Engineer: Which surface of the target does this binder cover?

Analyst: It lies across several strands, their neighbouring loops and part of a helix on an RsmD-family RNA methyltransferase from Pseudomonadota. All structures and binding effects here are computed, not measured.

Engineer: The target sequence is: MSRSSSGRSAASSARGKPHTIRIIGGDWKRTPLAVLDLDGLRPTPDRVRETLFNWLGQDLEGQRCLDLFAGTGALGFEAASRGAANVVMVERHPRAAQQLRAIKDKLGARTVEIAEADALRLAAGLAPRSFDVVFLDPPFGDAAALARAIALTAPLVADGGALYVESGAELDLSAHDALAGWQVAKHGKAGAVHYHLLRRENDE

The starting minibinder, 84 residues long, is: GAREAKRRVREELVALIRKYGVDKESRRELITEFFRIVFREHVAGVLSPALAARLYELGTEYYRSEGTREAKQRFLERVEAEFR

Each trial edits the binder's parent sequence, meaning the best design so far, and is compared with it. Should I31V+F35Y+H42L+Y63F be avoided?

Analyst: Yes, predicted binding drops sharply, and the binder cannot be placed reliably. H42L removes hydrogen bonds to the backbone of target G125 and A127, and Y63F removes the hydroxyl that bonds to target E61. Those losses may matter, but the combination does not isolate any edit.

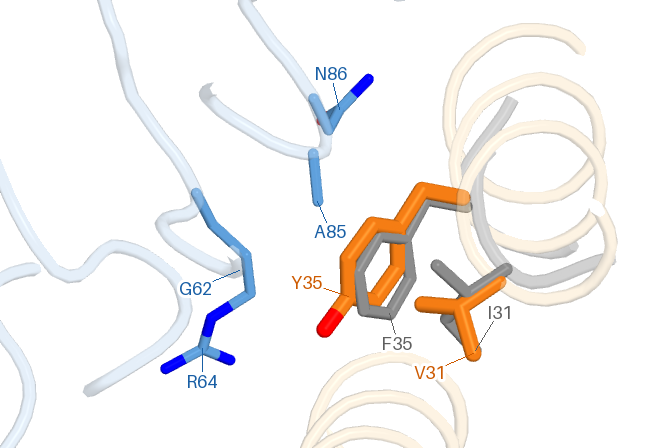
F35Y and I31V are shown with target G62, R64, A85 and N86, with old side chains gray, new ones orange and target residues blue. Dashes in these pictures mark polar contacts in a single prediction; the text goes by what most predictions agree on, which may be fewer bonds.

Engineer: Summarise the binding consequence of E29H+I31R+E33K+A53S.

Analyst: Greatly reduced predicted binding, with no dependable pose. Binder E29 and E33, on helix 2, both form salt bridges with target R110. Removing both acids while adding positive charge could repel that arginine, though the blame cannot be apportioned.

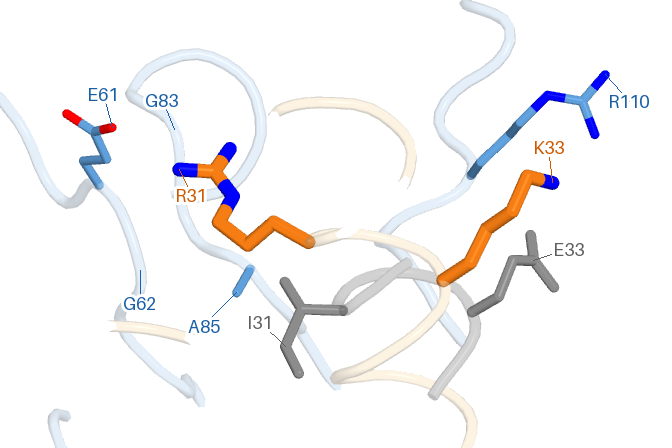
I31R and E33K are shown with target E61, G62, G83, A85 and R110.

Engineer: Is binding gained or reduced with Y63R?

Analyst: Neither; it is predicted to stay about the same, so the parent sequence stands. On helix 3, arginine trades tyrosine's hydrogen bond to target E61 for one to the backbone of target G62, plus a salt bridge with target D132. Packing elsewhere is both gained and lost, so the changes may cancel.

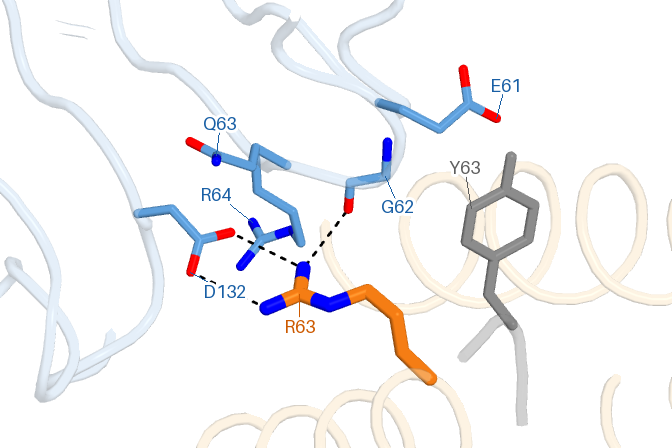
Y63R is shown with target E61, G62, Q63, R64 and D132.

Engineer: Good or bad for binding: R28H?

Analyst: Bad, according to the prediction, and the placement becomes uncertain. Binder R28, on helix 2, forms salt bridges with target D27 and E61. Histidine is shorter and mostly uncharged, so it probably cannot replace them.

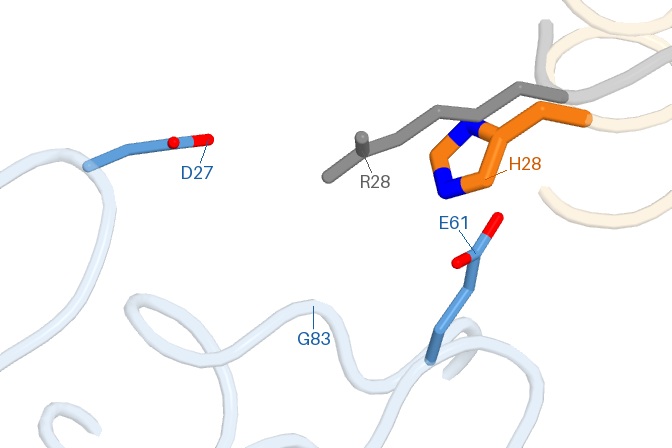
R28H is shown with target D27, E61 and G83.

Engineer: Where does F39L stand relative to the parent sequence?

Analyst: Far behind in predicted binding, without a trustworthy pose. Binder F39, on helix 2, rests against V88 and E113 on the target's strands. Leucine is still hydrophobic, which suggests that the ring's reach and flat shape matter.

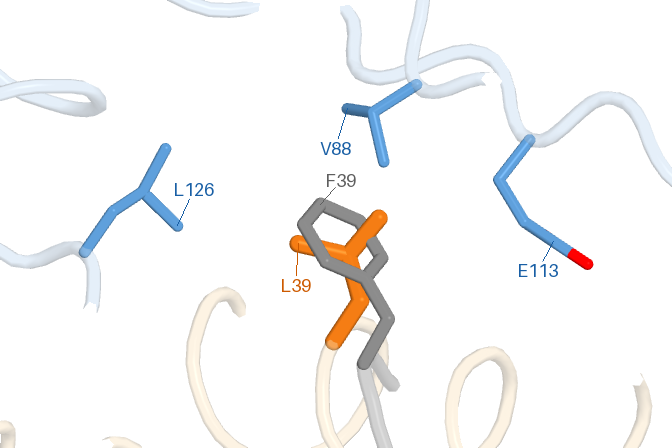
F39L is shown with target V88, E113 and L126.

Engineer: What's the binding outcome of F35Y alone?

Analyst: A predicted improvement, and the edit is carried forward. On helix 2, tyrosine lies against target R64, A85 and N86 just as phenylalanine does, so the contacts don't explain the gain. The first trial includes this same edit, showing how a losing combination can hide a useful change.

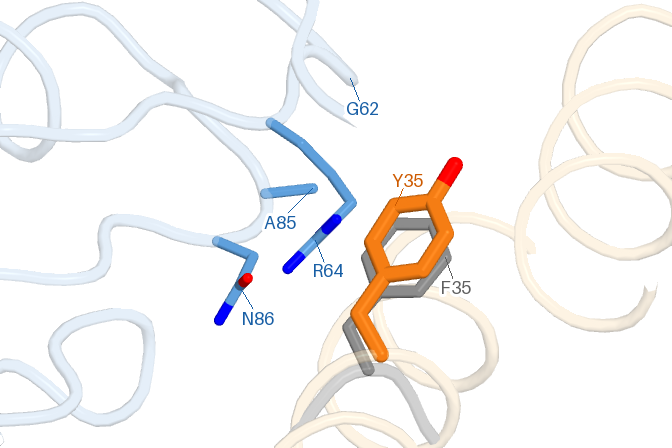
F35Y is shown with target G62, R64, A85 and N86.

Engineer: Should H42N be avoided?

Analyst: No, it boosts predicted binding greatly and joins the parent sequence. Before the edit, this helix 2 histidine bonds to the backbone of target G125 and leans on target L126. Asparagine bonds to the backbone of both target G125 and A127, while binder A53 and Y56 gain packing against that loop. The compact amide may let the loop sit more snugly, since the starting design makes both bonds even with histidine.

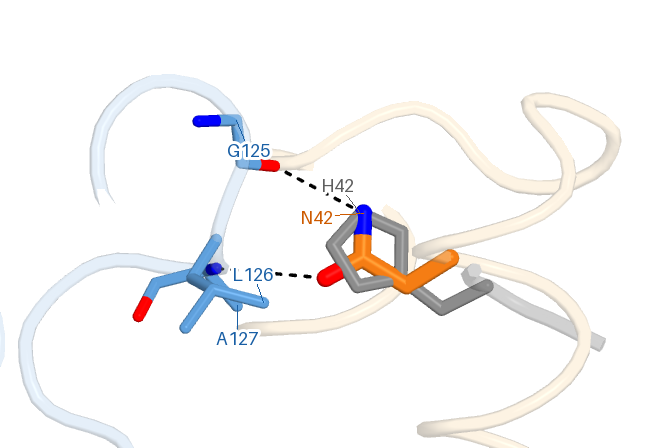
H42N is shown with target G125, L126 and A127.

Engineer: Summarise what R28E+E29S+R36K+P49N does to binding.

Analyst: A large predicted reduction. Binder E28 faces target E61 with a like charge where there was a salt bridge, and binder K36 sits near the similarly positive target K104. Binder N49 gains packing against target A127 and P128, but binder N42 loses its bond to target G125. Repulsion is a plausible contributor.

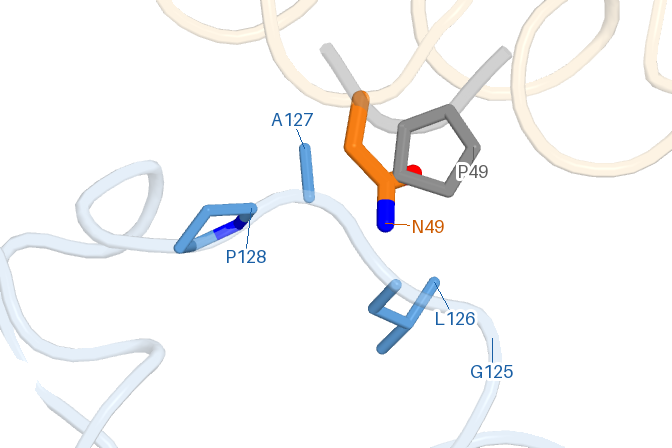
P49N is shown with target G125, L126, A127 and P128.

Engineer: Is binding gained or reduced with R36S+P49R+T60S+Y63V?

Analyst: Gained, in the prediction, and all four edits are kept. Binder S36 hydrogen-bonds to target E113, which arginine only grazed. On helix 3, R49 settles against target G125 and A127, where proline made slight contact, and binder S60 brushes target R64. Binder V63 still meets target G62 but gives up the bond to target E61. The new contacts may outweigh that loss, though no single edit can take the credit.

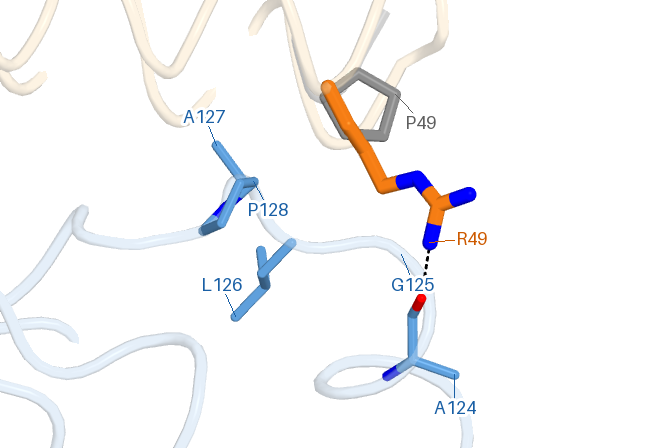
P49R is shown with target A124, G125, L126, A127 and P128.

Engineer: Is T32L good or bad for binding?

Analyst: Bad; modelled binding falls. On helix 2, threonine touches target T111 and hydrogen-bonds to the backbone of target A85. Leucine contacts target R110 and T111 but has no hydroxyl, and the added packing apparently does not repay the lost bond.

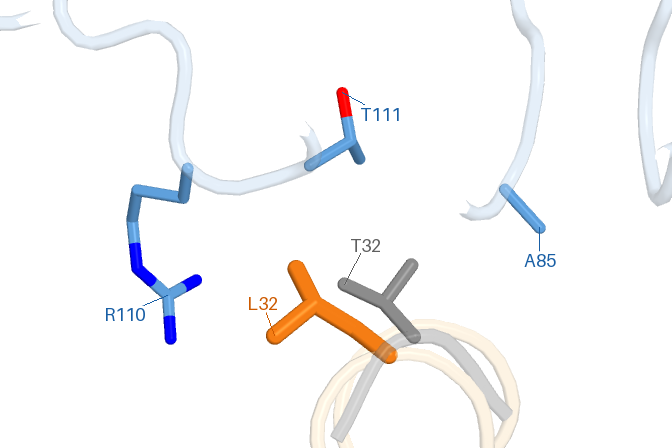
T32L is shown with target A85, R110 and T111.

Engineer: Where does S36Q+F39I+R49S+A53Y stand against the parent sequence?

Analyst: Far behind in computed binding. Binder Q36 bonds to the backbone of target A85 instead of to target E113, and binder I39 leaves target V88 and L126 for R64, N86 and F131. Binder S49 and Y53 find loop contacts, but binder T32 loses its hold on target A85 and T111. Helix 2 seems to sit differently, with no one edit clearly responsible.

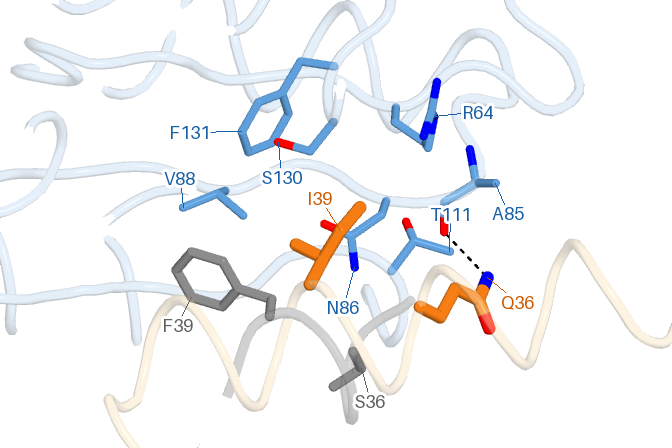
F39I and S36Q are shown with target R64, A85, N86, V88, T111, S130 and F131.

Engineer: What's the outcome of R28E on its own?

Analyst: A large reduction in predicted binding. The salt bridge with target E61 becomes a close pairing of negative charges. Binder K24 picks up a bridge to that glutamate, evidently without compensating. Together with R28H, this points to a need for positive charge at binder position 28.

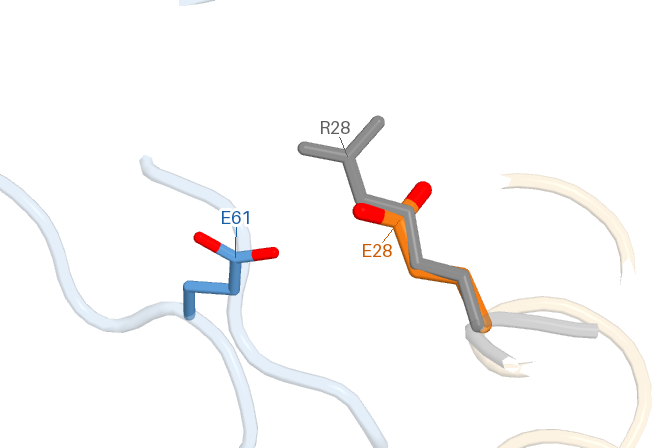
R28E is shown with target E61.

Engineer: Should R49E be avoided?

Analyst: Yes, binding is expected to drop. Arginine lies along target G125 and A127, whereas glutamate only skims the target from A124 to P128. The shorter side chain probably covers less surface, and its negative charge may suit the backbone carbonyls at this helix end poorly.

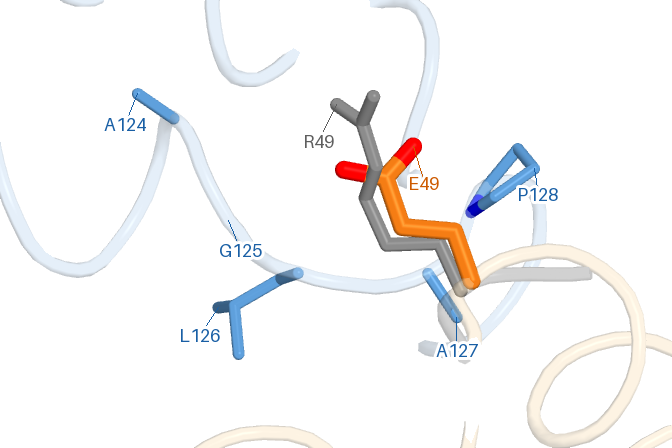
R49E is shown with target A124, G125, L126, A127 and P128.

Engineer: Summarise the effect of Y35V on binding.

Analyst: Much weaker predicted binding. Valine keeps contact with target R64 and N86 but loses target A85. A small branched side chain presumably cannot span this strand surface as either aromatic ring does, and valine is also less favorable in a helix.

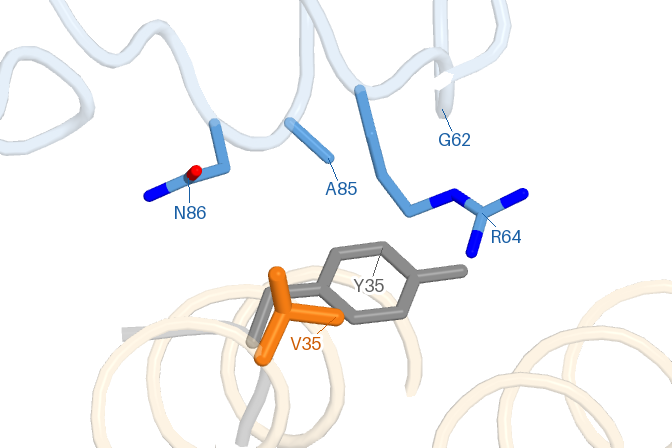
Y35V is shown with target G62, R64, A85 and N86.

Engineer: Does F39V gain or lose binding?

Analyst: It loses heavily in the prediction, and the binder shifts. Valine meets target F131 instead of V88 and L126, while binder R28 loses its salt bridge and binder T32 its hydrogen bond and packing. With leucine also faring badly, the ring appears to hold helix 2 in position.

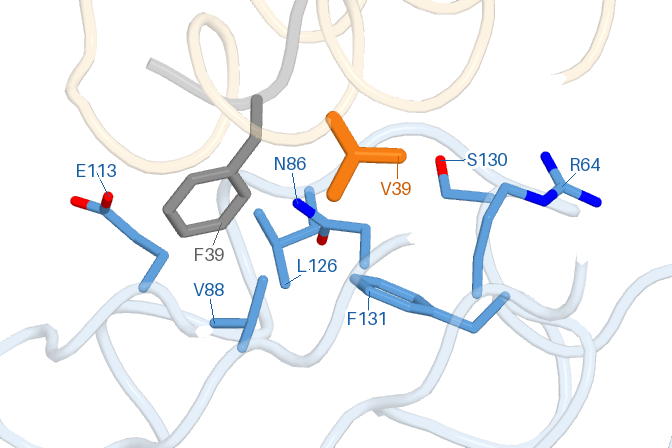
F39V is shown with target R64, N86, V88, E113, L126, S130 and F131.

Engineer: Good or bad for binding: E29F?

Analyst: Neither; predicted binding is about level, and the edit is not kept. In this parent sequence the glutamate hardly reaches target R110. Phenylalanine does lie against that arginine, but an extra contact is not necessarily a useful one.

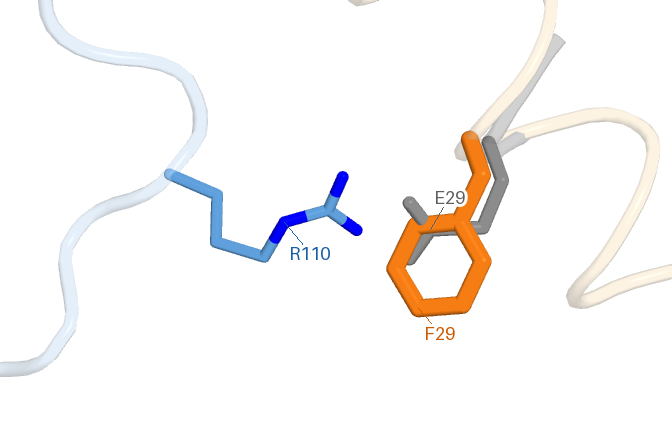
E29F is shown with target R110.

Engineer: Where does A53V stand relative to the parent sequence?

Analyst: Far behind in predicted binding. On helix 3, alanine fits against target P128. Valine touches target A127 as well, but binder N42 loses its hydrogen bond to target G125, and binder R49 loses its packing there. The added bulk probably wedges the binder away from the loop.

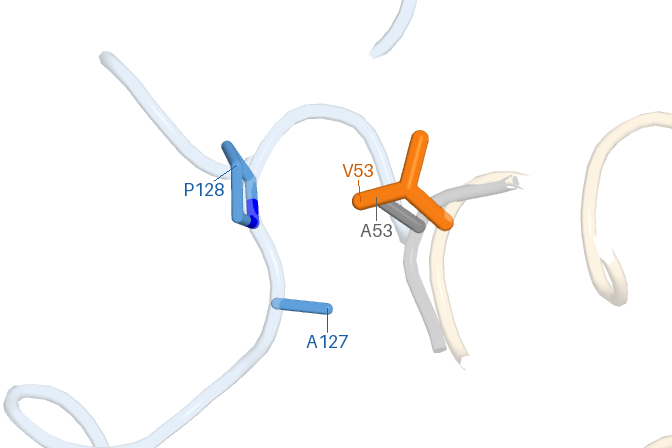
A53V is shown with target A127 and P128.

Engineer: Which design is best overall?

Analyst: The one carrying F35Y+R36S+H42N+P49R+T60S+Y63V. It is predicted to bind far better than the start, with a confidently modelled interface.

Its sequence is: GAREAKRRVREELVALIRKYGVDKESRRELITEFYSIVFRENVAGVLSRALAARLYELGSEYVRSEGTREAKQRFLERVEAEFR

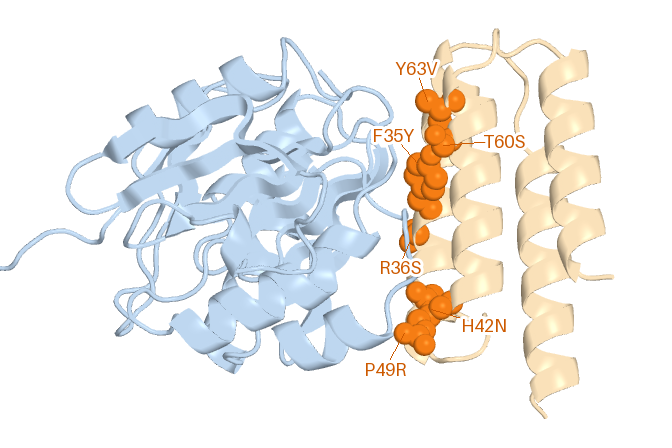
The whole final complex is shown with the target pale blue, the binder pale orange and side chains that differ from the start as orange spheres.

Engineer: What does this target want from a binder?

Analyst: The predictions favor two aromatic rings on binder helix 2: tyrosine at 35 across target R64, A85 and N86, and phenylalanine at 39 against target V88 and L126. Around them, they favor arginine at 28 to pair with target E61, threonine at 32 to bond to the backbone of target A85, and asparagine at 42 for the backbone of target G125 and A127. Binder S36 adds a bond to target E113, though its benefit is never isolated.

On helix 3, they favor arginine at 49 along target G125 and A127, and a small alanine at 53 beside target P128. Binder V43 and Y56 also make contact but are untested, while binder positions 29 and 63 look tolerant.

They disfavor acids at binder positions 28 and 49, aliphatic replacements for either ring, and extra bulk at 32 or 53 that gains packing at the cost of a hydrogen bond to the target's backbone.